# Fitting a minibinder to a Toprim domain-containing protein

The surface this binder covers is mostly helical, with nonpolar patches bordered by charged side chains. It lies largely in the C-terminal part of the target, a Toprim domain-containing protein from Bacillota. The binder has 68 residues in three helices.

Target sequence: MGGKVIIVEGKTDAERLKSILAEPVTFVLTHGTPGPRALEAIEALRADEVYVFVDADFSGERIRRAVAEALPEARHLFTRKMYREIATTPLVHLAEVLMRAHFAVDLKAVRRAVEAEAEADPELRQALRRLYVRERRKPR

Starting binder: QDEVERARRANAILLRHLDREEREEAERNEDGSPRQPFEHFLLFLMVVLDIADRGDVDFLDALERAAR

Folding the sequences together gives this model.
Amino acid sequence: MGGKVIIVEGKTDAERLKSILAEPVTFVLTHGTPGPRALEAIEALRADEVYVFVDADFSGERIRRAVAEALPEARHLFTRKMYREIATTPLVHLAEVLMRAHFAVDLKAVRRAVEAEAEADPELRQALRRLYVRERRKPR
Amino acid sequence: QDEVERARRANAILLRHLDREEREEAERNEDGSPRQPFEHFLLFLMVVLDIADRGDVDFLDALERAAR
Repeated sequence: MGGKVIIVEGKTDAERLKSILAEPVTFVLTHGTPGPRALEAIEALRADEVYVFVDADFSGERIRRAVAEALPEARHLFTRKMYREIATTPLVHLAEVLMRAHFAVDLKAVRRAVEAEAEADPELRQALRRLYVRERRKPR
Repeated sequence: QDEVERARRANAILLRHLDREEREEAERNEDGSPRQPFEHFLLFLMVVLDIADRGDVDFLDALERAAR
């Protein structure tokens, strides 16, 4: 059975990534550093591609190391240095990371998610408004 | 399955645009101007939103127009 697997730390991380993906992806949630049984279960999925996308902290580093030892062909995804947690990374940046890793990303879903985030985040809403004003001044 | 293919085509167009913008920004940044890693993606997405909303146009078509 082929397909893509993403190893993430928690269900919220998986839900954020799933919300913008346009292709099926199997998520594996860790509960701390995966032990031999968890790593064997991941191998048993027989995925075409395995990815690790975890927070940039001590817990995430331990997870990456454990996976790298057991599954050396697994690919590691990273946010930019200024973002530590998937939960606090802008969905636009998560979409960029996924697209550069050759995942199909649903850009209409990204648009809807950004609009929803802007309703709850005045700073994001103001930034979007300034960008709209700048773009309207350019020829189309 | 067509929906996945349309998403991949849109993704490719957007990535090409972002790469072009990064190249142009690097040339300006030799002057010390700041780099804003996700603002270009956000800006381009907002342009596509504006085109699609104003014209009641298919999203992929709007994206292709904005990327030219």

All structures and outcomes here are computed, not measured, with each effect drawn from a comparison of predicted complexes. Every mutation is in the binder. Each variant is built on, and compared with, the best design so far, called the current lead.

## The edges of the interface

What does L43→A do in binder helix 2? Predicted binding is improved, and the variant becomes the current lead. Leucine touches target L131 and E135, while alanine keeps only L131. Binder F44 now reaches target E135 and R140, and binder V47 meets target Y132, which suggests that the smaller side chain lets its neighbors settle closer.

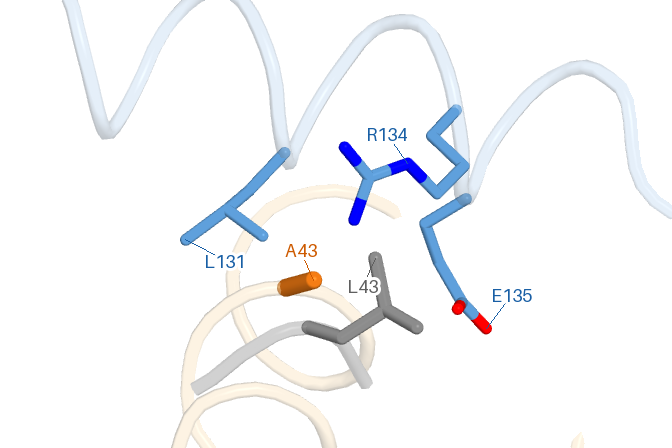
Binder L43→A beside target L131, R134 and E135, with the old side chain gray, the new one orange and target residues blue. Here and below, any dashes link polar atoms that lie close in one sampled model; the text follows the consensus of the predictions, so the two can differ.

How does L18→F in helix 1 fare? The modelled interaction gets stronger, so F18 is carried forward. Leucine has no consistent partner, whereas the longer ring reaches target E96, plausibly resting on the nonpolar stem of the glutamate. Binder D50 also gains a salt bridge to target R111, and other contacts come and go, so the benefit may not be purely local.

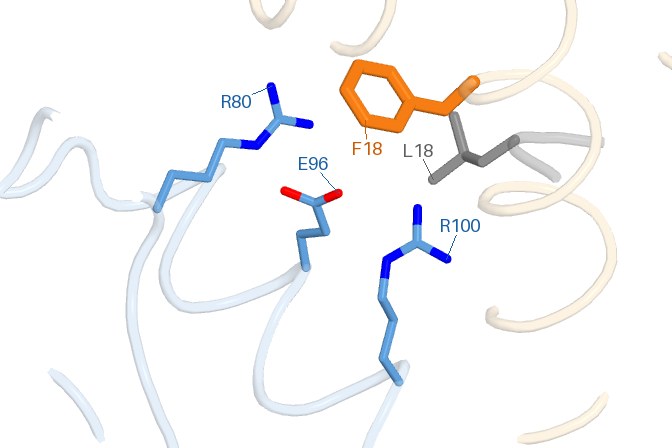
L18→F near target R80, E96 and R100.

## Around target V92 and M99

What follows from F38→N, early in helix 2? Computed binding goes down. The ring lies against target R80, Y83, V92 and H93, and the small polar asparagine holds none of them. The binder shifts, losing its salt bridges from E21 to target K138 and from E22 to target R80. The ring probably helps fix the binder's position.

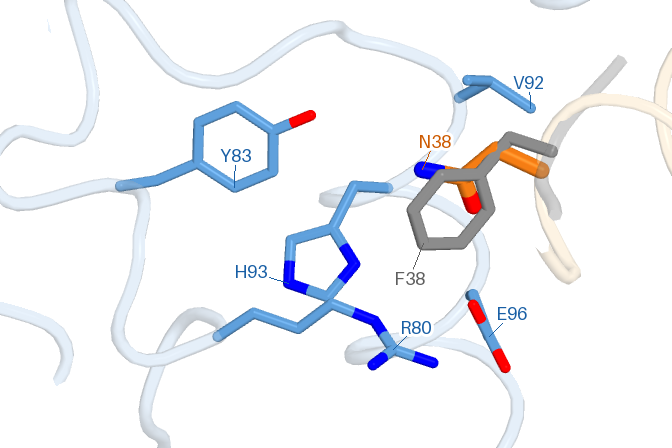
F38→N with target R80, Y83, V92, H93 and E96.

What is the effect of L15→Y in helix 1? Predicted binding is far weaker. Leucine sits against target M99 and R100, but with tyrosine the model finds no reliable placement for the binder. A rigid ring tipped with a hydroxyl may be too large for this spot, although there are no new contacts to confirm that.

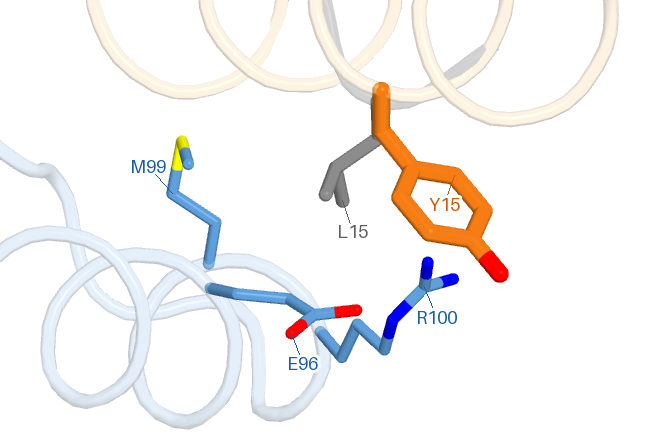
L15→Y laid onto the earlier design's pose, near target E96, M99 and R100.

And L42→N, in helix 2? This mutation is predicted to weaken binding. Asparagine touches the same target residues as leucine, V92, V114 and L128, so the likely problem is chemistry: an amide gives up water to enter this patch and finds only nonpolar side chains. Binder M46 also loses touch with target Y132.

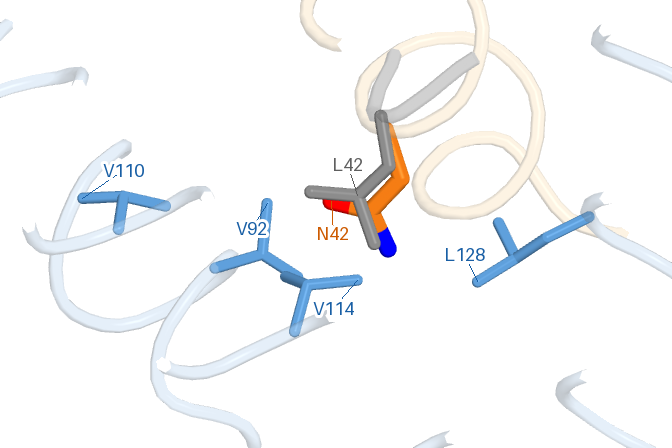
L42→N among target V92, V110, V114 and L128.

## Along helix 2

What happens with the pair E39→N/M46→F? Computed binding goes up, and both mutations enter the current lead. At position 39, glutamate touches target L124, L128 and L131, while asparagine retains just L128 and removes a charge from these nonpolar surroundings. At 46, phenylalanine keeps methionine's contacts with target R111 and Y132 and adds V114 and E115. Either change could help, and this variant alone cannot separate them.

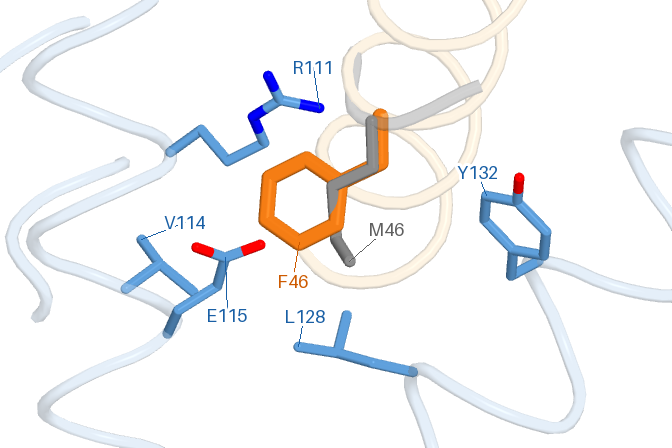
M46→F with target R111, V114, E115, L128 and Y132.

Where does V47→A leave the design? Predicted binding is reduced. Valine nestles against target Y132, E135 and R136, whereas alanine only grazes Y132 and E135. The branched side chain appears to fill space that a lone methyl group leaves empty.

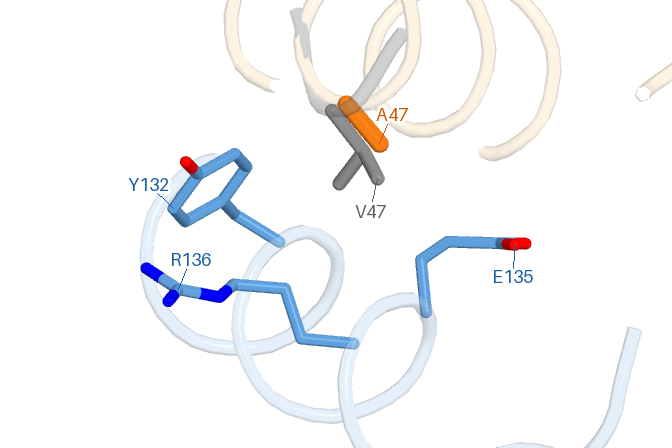
V47→A beside target Y132, E135 and R136.

How does F38→A compare with the current lead? The modelled interaction gets weaker. Phenylalanine here spans target R80, V92, H93 and E96, and alanine reaches only V92. Since both a small polar and a small nonpolar replacement fall short, the common cause is probably the loss of the ring's broad surface.

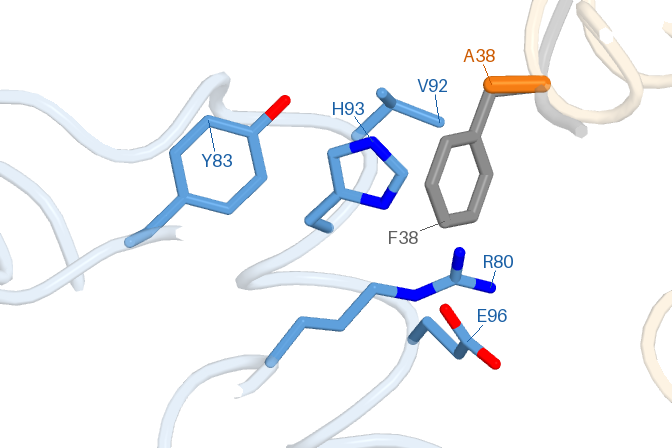
F38→A with target R80, Y83, V92, H93 and E96.

What does an acidic side chain do in F46→D? It is predicted to weaken binding. Aspartate forms a salt bridge with target R111, but it also sits near the like-charged E115 and gives up the ring's contact with V114. Binder D50 and D53 both lose their own bridges to that arginine. The new ion pair thus seems to displace existing ones while sacrificing nonpolar contact.

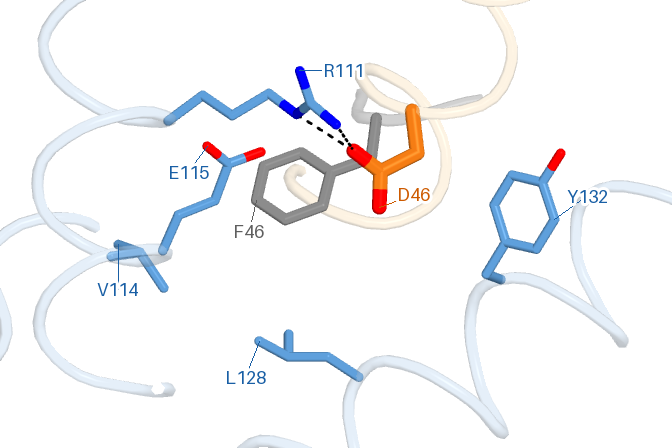
F46→D with target R111, V114, E115, L128 and Y132.

What comes of L45→M, one nonpolar side chain for another? Computed binding goes down sharply. Leucine touches target L107, and methionine keeps that contact while extending to V110 and R111. The contacts do not explain the drop, and they show that touching more residues need not mean a better fit.

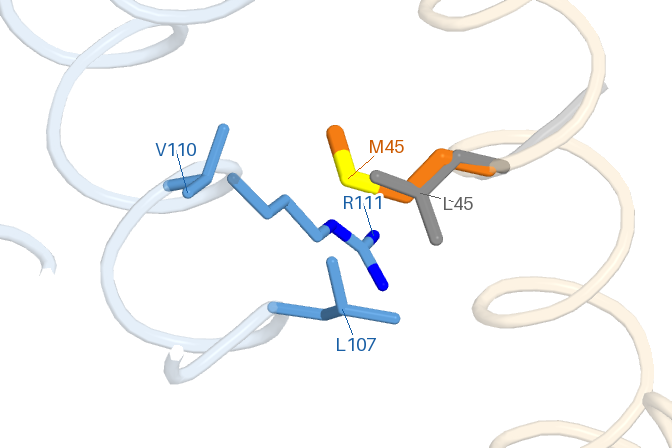
L45→M near target L107, V110 and R111.

## Helix 1 and the ends of helix 2

How do L15→I/F41→L, in helices 1 and 2, perform together? Predicted binding is stronger, and this variant takes over as the current lead. Isoleucine keeps leucine's contacts with target M99 and R100 and adds E96. At 41, leucine only brushes target V92, on which the ring had rested, while binder L14 regains target M99. The two helices may now fit more snugly around that methionine, but neither mutation is tested alone.

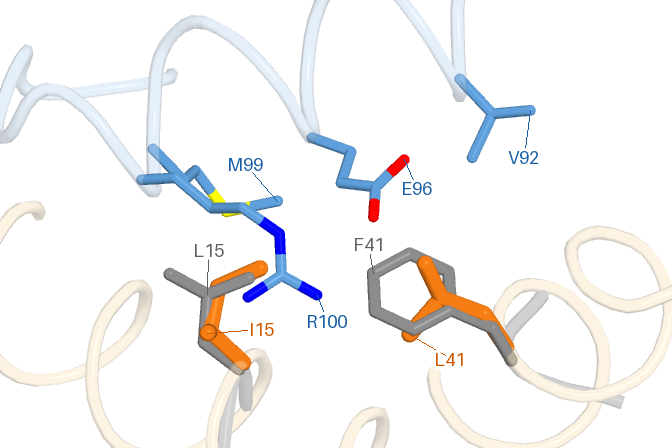
L15→I/F41→L with target V92, E96, M99 and R100.

What does I51→R do, late in helix 2? The modelled interaction gets much weaker. Isoleucine makes only glancing contact with target R140, yet the arginine variant has no dependable docked position. Repulsion from this basic part of the target is one possible reason. Another is that isoleucine supports the binder's own fold.

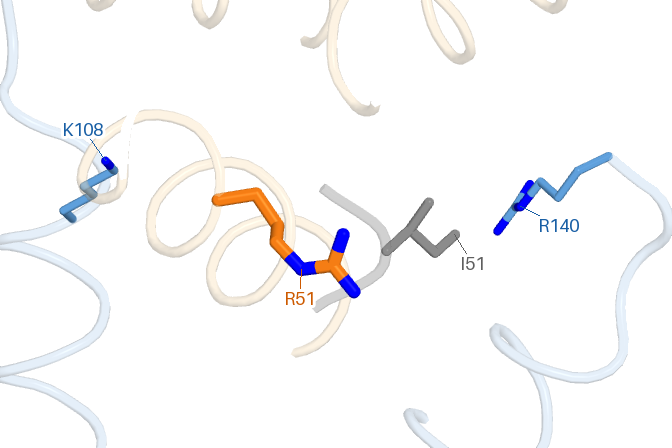
I51→R laid onto the earlier design's pose, near target K108 and R140.

What about Q36→G/V47→A, in helix 2 and the loop before it? Predicted binding is greatly reduced. Position 36 has no lasting target contact with either residue. Alanine at 47 loses valine's hold on target Y132, E135 and R136, and binder F38 slips off target R80 and E96. V47→A alone already weakened predicted binding in an earlier lead. A more flexible glycine loop might add to the cost, but its share is not isolated.

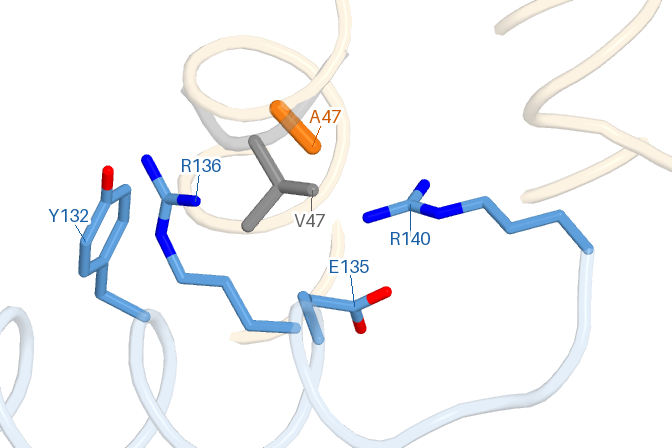
V47→A, from the Q36→G/V47→A variant, with target Y132, E135, R136 and R140.

How does the design respond to N11→S in helix 1? Computed binding goes down steeply. Asparagine lies against target M99 and V105 and hydrogen bonds to the V105 backbone. With serine, the model cannot place the binder with confidence. Serine is also polar, but it is probably too short to make that bond, which may set the alignment of helix 1.

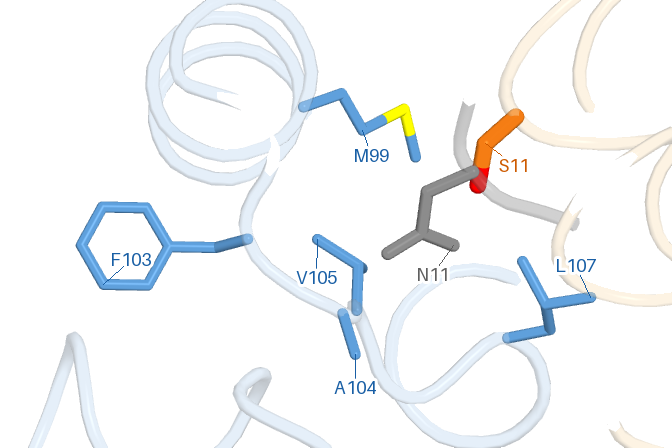
N11→S beside target M99, F103, A104, V105 and L107.

What results when N11→S/F38→N changes helices 1 and 2 at once? Predicted binding is far weaker. The variant removes both the asparagine bonded to target V105 and the ring covering target R80, V92, H93 and E96, and no trustworthy complex emerges. N11→S does this by itself, so any added effect of F38→N cannot be read here.

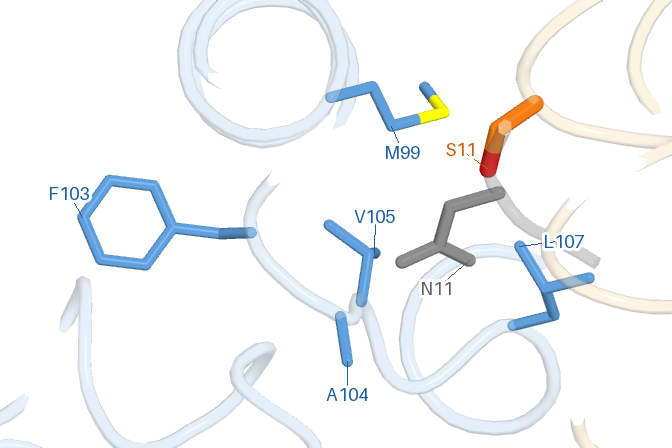
N11→S, from the N11→S/F38→N variant, with target M99, F103, A104, V105 and L107.

## Contacts across the helices

What happens when F46→M restores the starting residue in helix 2? The modelled interaction gets weaker. Methionine still touches target R111 and Y132 but no longer reaches V114 or E115. With binder N39 held constant, this comparison shows that phenylalanine contributes in its own right, presumably through wider coverage. Whether E39→N helps remains open.

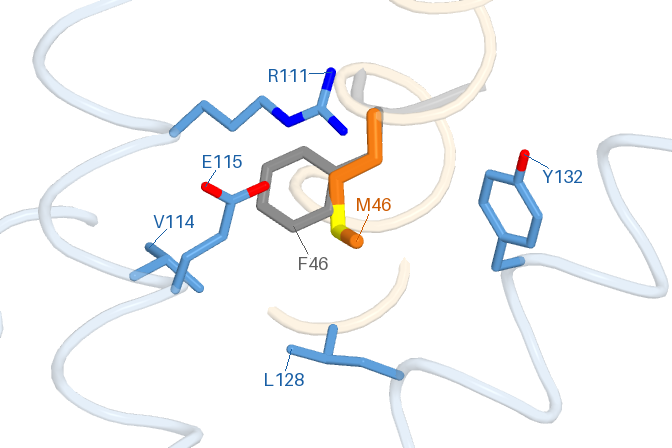
F46→M with target R111, V114, E115, L128 and Y132.

What does F59→D do in helix 3? This mutation is predicted to weaken binding greatly. The ring rests on target L107, while aspartate finds no steady partner. Helix 1 suffers too, as binder L14 loses target M99 and binder I15 and F18 lose target E96. Such distant losses suggest that the ring also helps hold the binder's helices in place, a role for which a charged group is poorly suited.

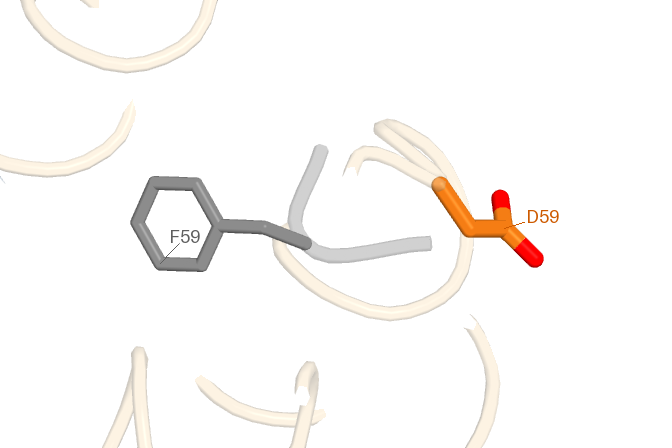
F59→D with the old binder laid onto the new pose and no target residue close enough to draw.

How does E3→P/I51→R, in helices 1 and 2, turn out? Predicted binding is much reduced. Binder E3 has no regular target contact and I51 only skims target R140, yet the variant yields no reliable complex. Proline can disturb a helix, but I51→R alone gives the same result, so nothing can be assigned to E3→P.

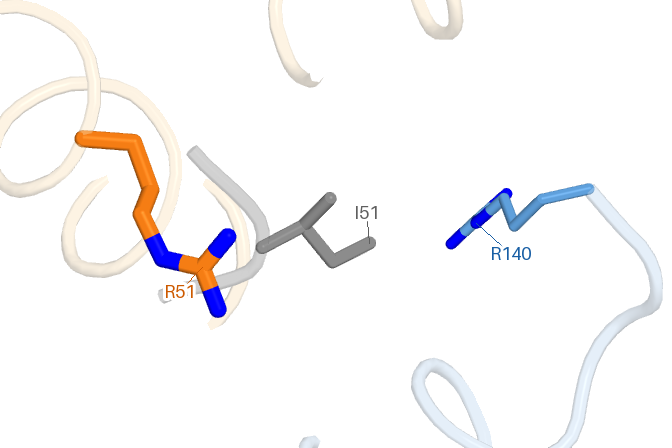
I51→R, from the E3→P/I51→R variant, laid onto the earlier design's pose near target R140.

## The whole interface

The best design overall is the lead reached with L15→I/F41→L, which also carries L18→F, E39→N, L43→A and M46→F. Its predicted binding is far stronger than that of the starting binder, and its interface is modelled with confidence.

Final binder: QDEVERARRANAILIRHFDREEREEAERNEDGSPRQPFNHLLAFLFVVLDIADRGDVDFLDALERAAR

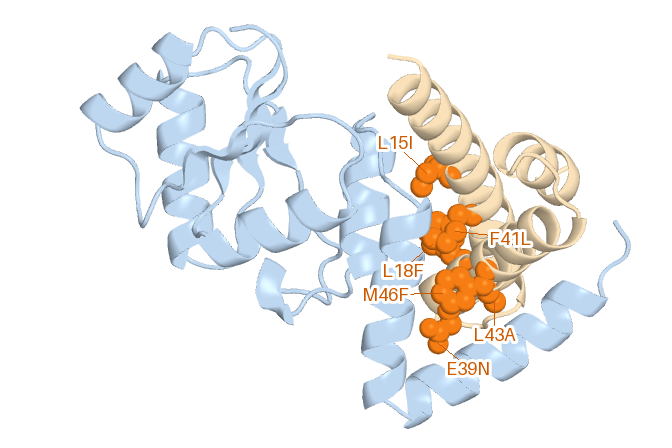
The final complex, with the target pale blue, the binder pale orange and side chains that differ from the start as orange spheres.

The predictions favor a largely nonpolar helix 2 with well-matched side chains. Phenylalanine suits binder position 38, over target R80, V92, H93 and E96, and position 46, over target R111, V114, E115 and Y132. Leucine is preferred at 42, against target V92, V114 and L128, and at 45, beside target L107. Position 43 does better with alanine than leucine, while 47 does better with valine than alanine.

In helix 1, the predictions favor asparagine at 11 for its hydrogen bond to the target V105 backbone, an aliphatic residue at 15 against target M99, and phenylalanine at 18 on target E96. Binder I51 and F59 are worth keeping despite their limited target contact. Salt bridges complete the modelled interface, joining binder D19, E21, E22 and D50 to target R100, K138, R80 and R111 respectively, though none is tested directly.

The predictions argue against shrinking binder positions 11, 38 or 47, putting tyrosine at 15 or methionine at 45, and introducing polar or charged groups at 42, 46, 51 or 59, even where a salt bridge is within reach.